# Substitutions in a nanobody against bacterial 2-dehydro-3-deoxyphosphogluconate aldolase

The target is bacterial 2-dehydro-3-deoxyphosphogluconate aldolase: MKSIDRVFPTGLCGVIRTDDADAAFQACLAAIEGGIGTIEVTTTVPSWYEIVRGLIGTTLGKIPIGVGTVWDPGAVGDAKEAGADFIVTPVLLPEVADACRKEDVLCVLGALTPTEIYHARLAGANLVKIFPVGPVGGPDYIKSLLGPMGGVPLWASGGVEIEQIPAYLRLGVKAVGLTGALFPAEALARRDMEAVRERAARAADAAAAARGD

The starting nanobody, numbered sequentially along its chain, is: EVQLVESGGGVVQPGGSLRLSCAASGFTLSDFVMYWYRQAAGIERELIASILTRGRPLYVDSVKGRFTISRDNSENTMYLQMNSLRAEDTGLYYCARPKSPSGYRGIPTDDDLAYWGQGTLVTVSS

This is the structural model for those sequences.
Amino acid sequence: MKSIDRVFPTGLCGVIRTDDADAAFQACLAAIEGGIGTIEVTTTVPSWYEIVRGLIGTTLGKIPIGVGTVWDPGAVGDAKEAGADFIVTPVLLPEVADACRKEDVLCVLGALTPTEIYHARLAGANLVKIFPVGPVGGPDYIKSLLGPMGGVPLWASGGVEIEQIPAYLRLGVKAVGLTGALFPAEALARRDMEAVRERAARAADAAAAARGD
Amino acid sequence: EVQLVESGGGVVQPGGSLRLSCAASGFTLSDFVMYWYRQAAGIERELIASILTRGRPLYVDSVKGRFTISRDNSENTMYLQMNSLRAEDTGLYYCARPKSPSGYRGIPTDDDLAYWGQGTLVTVSS
Repeated sequence: MKSIDRVFPTGLCGVIRTDDADAAFQACLAAIEGGIGTIEVTTTVPSWYEIVRGLIGTTLGKIPIGVGTVWDPGAVGDAKEAGADFIVTPVLLPEVADACRKEDVLCVLGALTPTEIYHARLAGANLVKIFPVGPVGGPDYIKSLLGPMGGVPLWASGGVEIEQIPAYLRLGVKAVGLTGALFPAEALARRDMEAVRERAARAADAAAAARGD
Repeated sequence: EVQLVESGGGVVQPGGSLRLSCAASGFTLSDFVMYWYRQAAGIERELIASILTRGRPLYVDSVKGRFTISRDNSENTMYLQMNSLRAEDTGLYYCARPKSPSGYRGIPTDDDLAYWGQGTLVTVSS
């Protein structure tokens, strides 16, 4: 199992959700080209197994790739076989956390409230994905959580805009997940991979600025 | 017609250098992820480097720091600069292009879903 810092080396994760497998693959490569250091392929993408294998092979294993929207513990074995570095659930699912422990793969459990975060950690989550963070207050919500729950490794996702990236990273979250801000539905529909790459570059610049790079 | 022609192989001593070329025709090289493979005698071809469409290079650990992939878009040619060569670098070197820029199957693990050059031989020996 890779450490959190190796899986999220820049603190950014591109989260691809689309019903077009070819667009998904191209968009992930474009995001990587622009500077996104980690990719989550959701199980809602057709052929996600082959896409994960293709991304890992094309990038020579140098870019951490995970599988998200995992409801079924059986998918953990498939994701590990494809070479996935981490698993993400949409909600708190202890049985998926158990499968991740057995497969020795980094486990990210979805949660929103302090009680859910507490139970995600009890279930063995290595990282807790706070989703959807934007609608509940964005960085201010994370800051409030960290008061009583400092030391819990958090991932902020859902409604995150590129300009908010520094605020989240300065709070000490391990990852910031980007969906529509990185992969706009219109750009994917047009196969406008340059638009994706440019958004990825803006996101990477924002993350670098937060670190003083 | 898509063609890839490798050149620049030869015999060098350990510690020496070679520069391989992959001349592309029938397509614009920068529209595709491009690959370098090598094949030692009796072994399957192995992927050693890739260059993404905007020029980001990626390498396997065994060549990182010694090999540099690059391209010249005006000449439609990809290069592999090989420095500090070792005996274990001996083999036939191929460049490859996926058949489709949007293809998620078989890349890079399915030879039938790629265009290949003929290969250029690199021999590292005293």

All structures and binding outcomes here are computational predictions, and none has been measured.

## p.Gly103Glu

In the starting nanobody, Gly103 of CDR3 only grazes target Phe25. The mutation p.Gly103Glu is predicted to stabilize the complex greatly, and this mutant becomes the current lead. Glu103 has the same marginal contact, so the contacts do not explain the gain. Replacing a flexible glycine may help to order the loop.

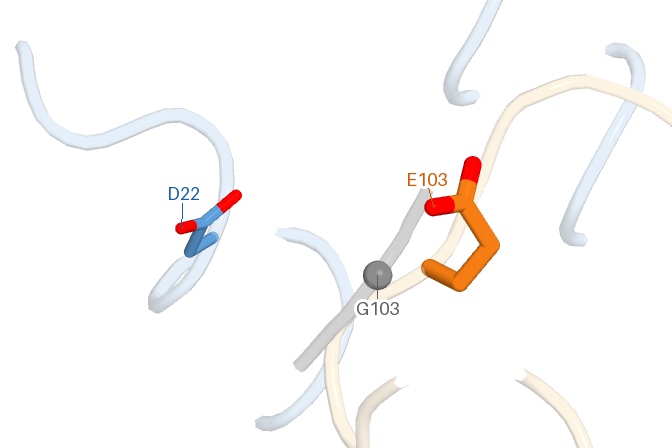
The p.Gly103Glu site with target Asp22, showing the old side chain in gray, the new one in orange and the target in blue. Each close-up shows one of several predicted models, with close polar atoms joined by dashes; a bond that most other predictions lack is treated as absent in the text.

## p.Gly55Trp

Gly55 in CDR2 hydrogen-bonds through its backbone to target Glu33. With p.Gly55Trp, predicted binding is sharply reduced relative to the current lead. The mutant cannot be placed reliably on the target. This turn probably needs the small size or backbone freedom of glycine.

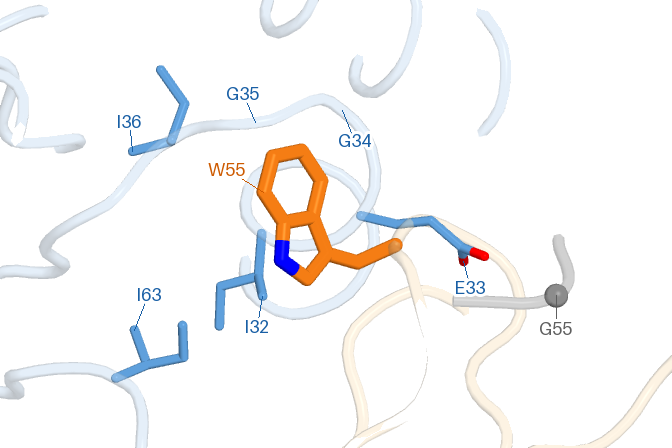
The p.Gly55Trp mutant overlaid on the earlier pose, with target Ile32 to Ile36 and Ile63.

## p.Tyr35Ser

The mutation p.Tyr35Ser shortens a CDR1 side chain that both hydrogen-bonds to target Thr58 and rests against it. The mutant scores far below the current lead, and its position on the target is uncertain. Serine keeps a hydroxyl, but presumably cannot reach the threonine or replace the packing of the ring.

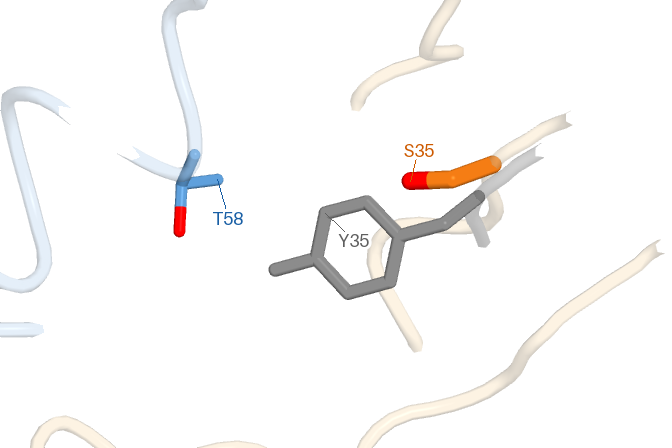
The p.Tyr35Ser site with target Thr58.

## p.Leu58Gln

Binder Leu58, in CDR2, lies against target Thr59 and Lys62. Changing it by p.Leu58Gln is computed to be strongly unfavorable. No dependable binding geometry emerges, but a polar amide is plausibly a poor partner for the nonpolar parts of these residues.

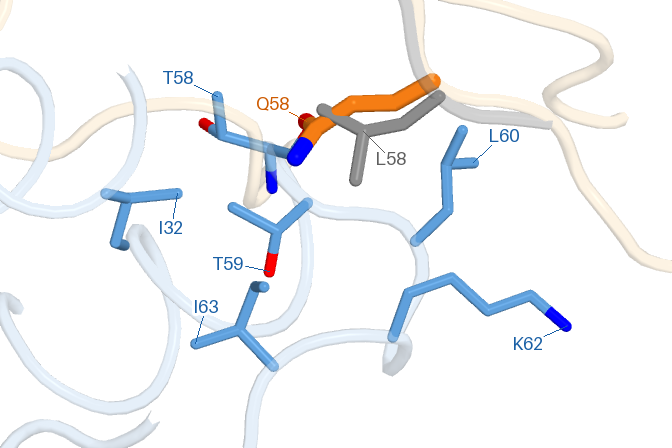
The p.Leu58Gln mutant superimposed on the earlier pose, with target residues including Thr59, Leu60 and Lys62.

## p.Pro101Tyr

Pro101 in CDR3 makes only glancing contact with target Phe25 and Gln26. The mutation p.Pro101Tyr is predicted to destabilize the complex severely, and leaves its arrangement unresolved. Since proline contributes so little contact, its value may lie in shaping the loop, although the bulk of tyrosine could also interfere.

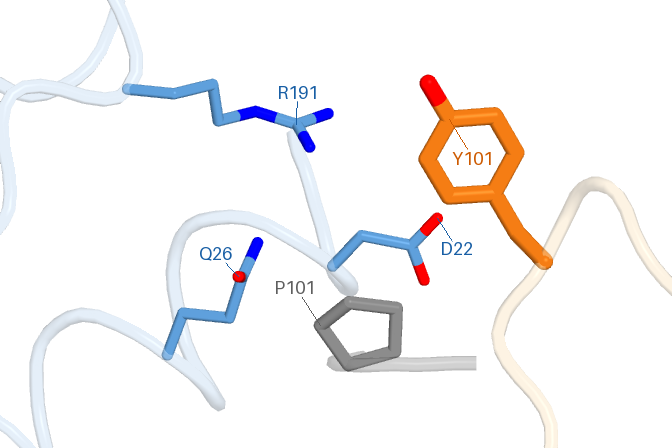
The p.Pro101Tyr mutant laid over the earlier pose, with target Asp22, Gln26 and Arg191.

## p.Tyr59Asp

Binder Tyr59, in CDR2, brushes the target loop residues Leu60 and Lys62. The p.Tyr59Asp mutant scores far below the current lead. Asp59 gains a backbone hydrogen bond to target Lys62, so the contacts do not account for the loss. The aromatic ring may instead support the nanobody's own local structure.

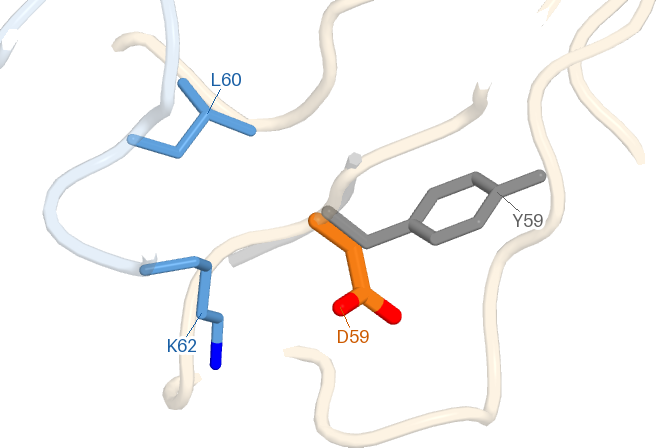
The p.Tyr59Asp site with target Leu60 and Lys62.

## p.Leu58Gly

The mutation p.Leu58Gly removes the CDR2 side chain that meets target Thr59 and Lys62. Predicted binding is greatly reduced, and the model finds no reliable placement. Together with the glutamine mutant, this suggests that the position needs hydrophobic bulk.

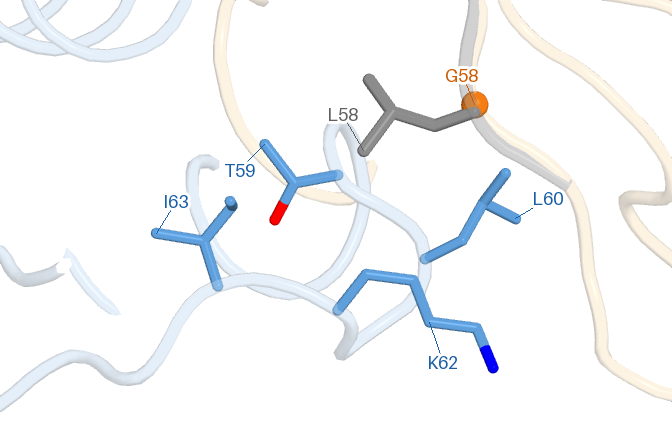
The p.Leu58Gly mutant overlaid on the earlier pose, with target Thr59, Leu60, Lys62 and Ile63.

## p.Ser102Thr

Ser102 in CDR3 sits against Asp22 and Gln26 on a target helix. Adding a methyl group through p.Ser102Thr is computed to be unfavorable, so the current lead still carries only p.Gly103Glu. Thr102 keeps the same partners, leaving the cause unclear. Its branched side chain may fit less comfortably between loop and helix.

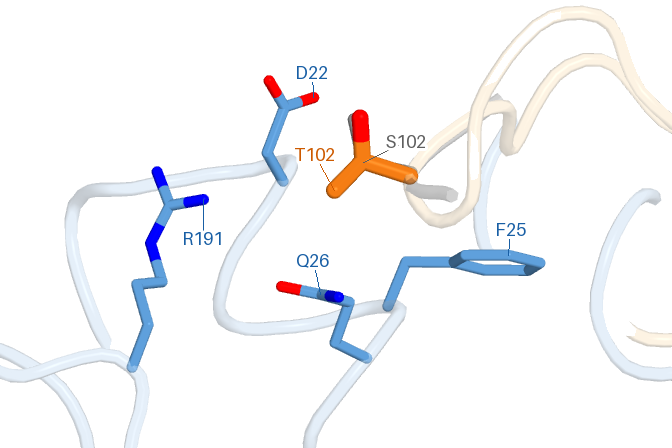
The p.Ser102Thr site with target Asp22, Phe25, Gln26 and Arg191.

## p.Ile107Val

The mutation p.Ile107Val trims a CDR3 side chain that leans on target Gly57. Predicted binding is improved, and the mutant becomes the current lead. Val107 has no persistent target contact in this model, so no new interaction explains the gain. A smaller residue might let the loop settle more easily.

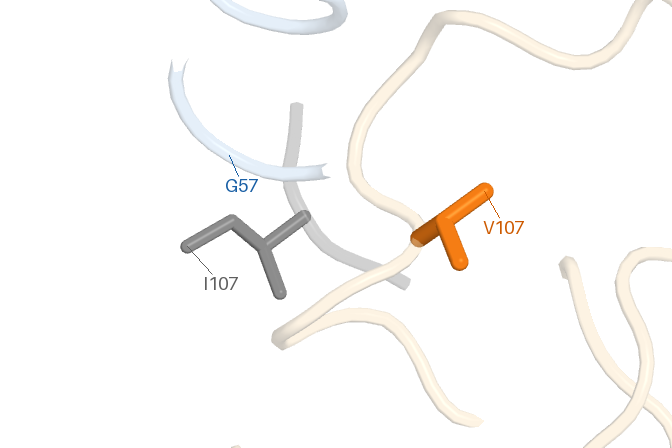
The p.Ile107Val site with target Gly57.

## p.Leu58Phe

In the current lead, Leu58 of CDR2 still contacts target Thr59 and Lys62. The mutation p.Leu58Phe is predicted to stabilize the complex and is carried forward. Phe58 retains those partners and also reaches target Ile32, Leu60 and Ile63. The ring appears to fill a largely hydrophobic patch that leucine covers only partly, and that would suit neither glutamine nor glycine.

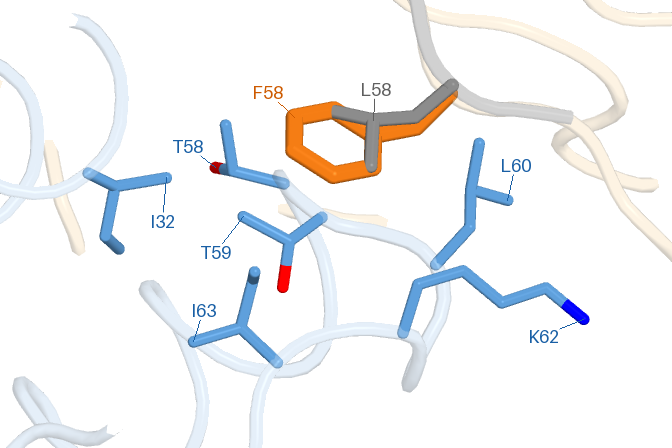
The p.Leu58Phe site with target Ile32, Thr58, Thr59, Leu60, Lys62 and Ile63.

## p.Glu103Ser

Glu103 in CDR3 lightly touches target Phe25, and p.Glu103Ser exchanges it for a small, neutral residue. This mutant scores below the current lead, so glutamate stays. Ser103 makes the same faint contact, while elsewhere binder Tyr104 gains packing with target Asp22 and binder Tyr35 loses its packing with target Thr58. The advantage of glutamate over both glycine and serine may therefore be indirect, with its length or charge influencing how the nanobody sits.

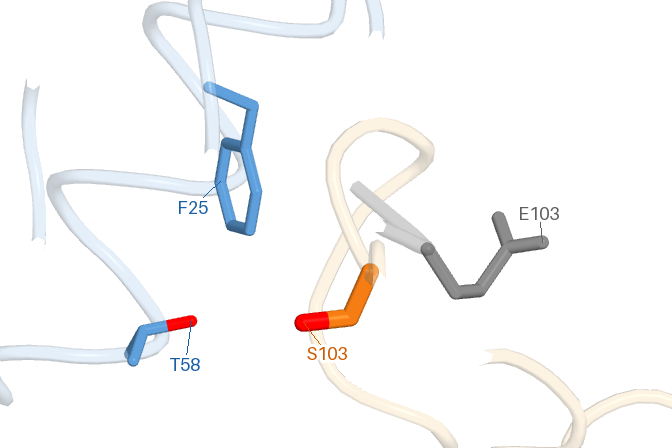
The p.Glu103Ser site with target Phe25 and Thr58.

## p.Tyr104Pro

Tyr104 in CDR3 nestles among target Ala21, Phe25, Ser47, Glu50 and Ile51, and hydrogen-bonds to that serine. With p.Tyr104Pro, predicted binding is reduced. Pro104 merely skims target Phe25 and Gly54. The penalty probably reflects the loss of the ring's broad packing and of the hydrogen bond.

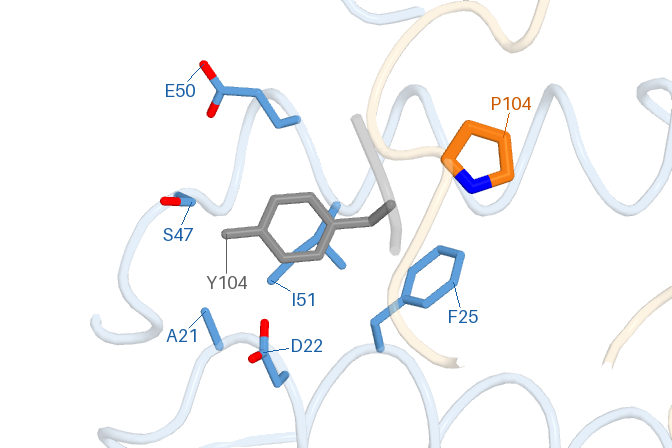
The p.Tyr104Pro site with target Ala21, Asp22, Phe25, Ser47, Glu50 and Ile51.

## p.Leu52Lys

The mutation p.Leu52Lys puts a positive charge at a CDR2 position that packs against target Glu33. It is computed to be highly unfavorable, and no trustworthy pose results. Although lysine could in principle pair with glutamate, the site seems to need nonpolar packing, and partly burying a charge there may be costly.

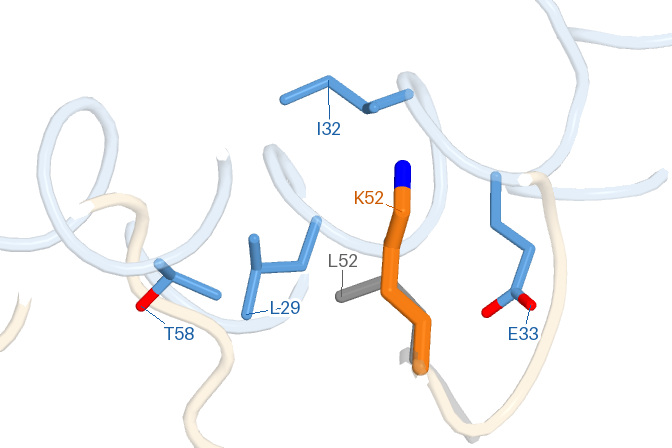
The p.Leu52Lys mutant superimposed on the earlier pose, with target Leu29, Ile32, Glu33 and Thr58.

## p.Gly55Trp alongside Phe58 and Val107

Here p.Gly55Trp is made in a lead carrying Phe58 and Val107, where the backbone of CDR2 Gly55 still hydrogen-bonds to target Glu33. The mutant scores far below the current lead. Trp55 loses the hydrogen bond and hardly reaches that glutamate, which supports the inference that a bulky residue distorts or displaces the turn.

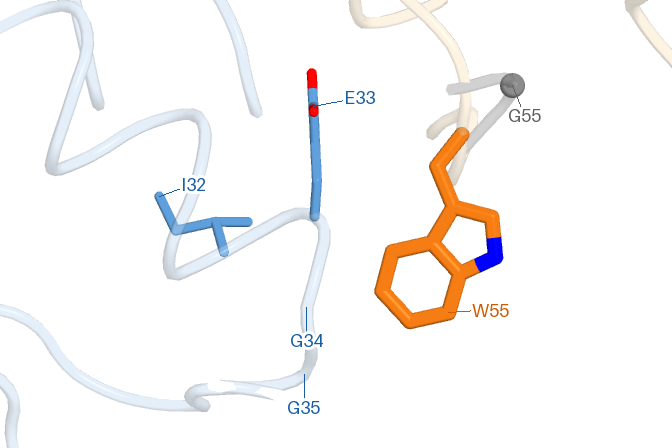
The p.Gly55Trp site with target Ile32, Glu33, Gly34 and Gly35.

## p.Pro101Gln

Pro101 of CDR3 remains at the fringe of target Phe25 and Gln26. The mutation p.Pro101Gln is predicted to destabilize the complex greatly. Gln101 forms a backbone hydrogen bond to target Gln26, and binder Tyr104 gains a hydrogen bond to target Asp22. However, binder Tyr35 and Ser102 lose their packing with target Thr58 and Gln26, respectively, and binder Thr53 loses its backbone hydrogen bond to target Glu33. Such scattered losses, together with the tyrosine mutant, suggest that proline holds CDR3 in a shape that lets the other loops seat properly.

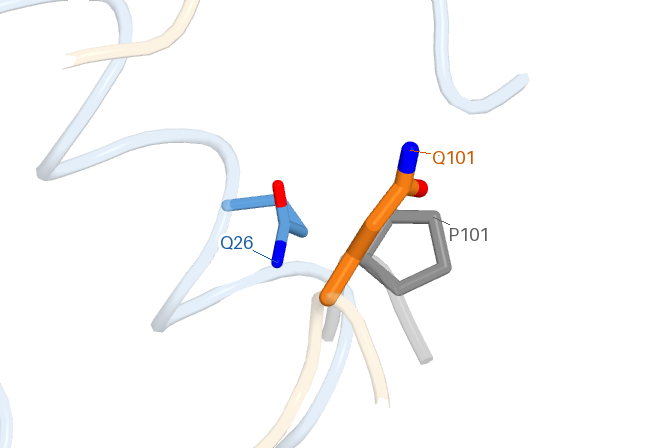
The p.Pro101Gln site with target Gln26.

## The combination of p.Leu58Phe, p.Gly103Glu and p.Ile107Val

The best design in the series carries p.Leu58Phe, p.Gly103Glu and p.Ile107Val. It scores far above the starting nanobody, and its interface is predicted with confidence.

Its sequence is: EVQLVESGGGVVQPGGSLRLSCAASGFTLSDFVMYWYRQAAGIERELIASILTRGRPFYVDSVKGRFTISRDNSENTMYLQMNSLRAEDTGLYYCARPKSPSEYRGVPTDDDLAYWGQGTLVTVSS

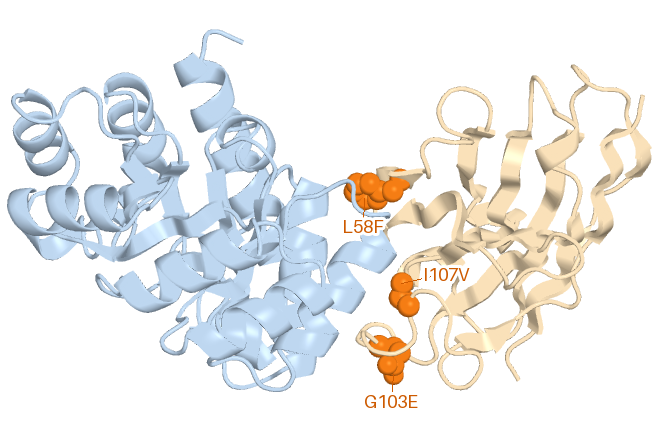
The whole complex, with the target in pale blue, the nanobody in pale orange and the side chains that differ from the start as orange spheres.

## What the predictions favor against this target

In CDR2, the predictions favor a turn whose backbone, from Thr53 to Arg56, hydrogen-bonds to target Glu33, with glycine at position 55 and nonpolar leucine at 52. Binder position 58 does best with a large hydrophobic ring spanning target Ile32 and the stretch around Leu60. Binder Tyr35 supplies a ring and a far-reaching hydroxyl to target Thr58, which binder Val33 and Ser50 also contact. Modelled salt bridges join binder Arg54 to target Glu194 and binder Asp61 to target Lys62, although no mutant tests them.

In CDR3, the predictions favor aromatic Tyr104 against the target surface around Phe25 and Ile51. They also prefer rigid Pro101, small Ser102, glutamate at 103 and valine at 107, which rests on target Gly57 in the best design's model. These preferences, like that for binder Tyr59, may owe more to the nanobody's conformation than to direct contact.

The changes to avoid in the binder are bulk at 55, lysine at 52, a polar or absent side chain at 58, replacement of Pro101, and loss of the rings at 35, 59 or 104. A new hydrogen bond is not sufficient in itself, since the Asp59 and Gln101 mutants both gain hydrogen bonding while their predicted binding falls steeply.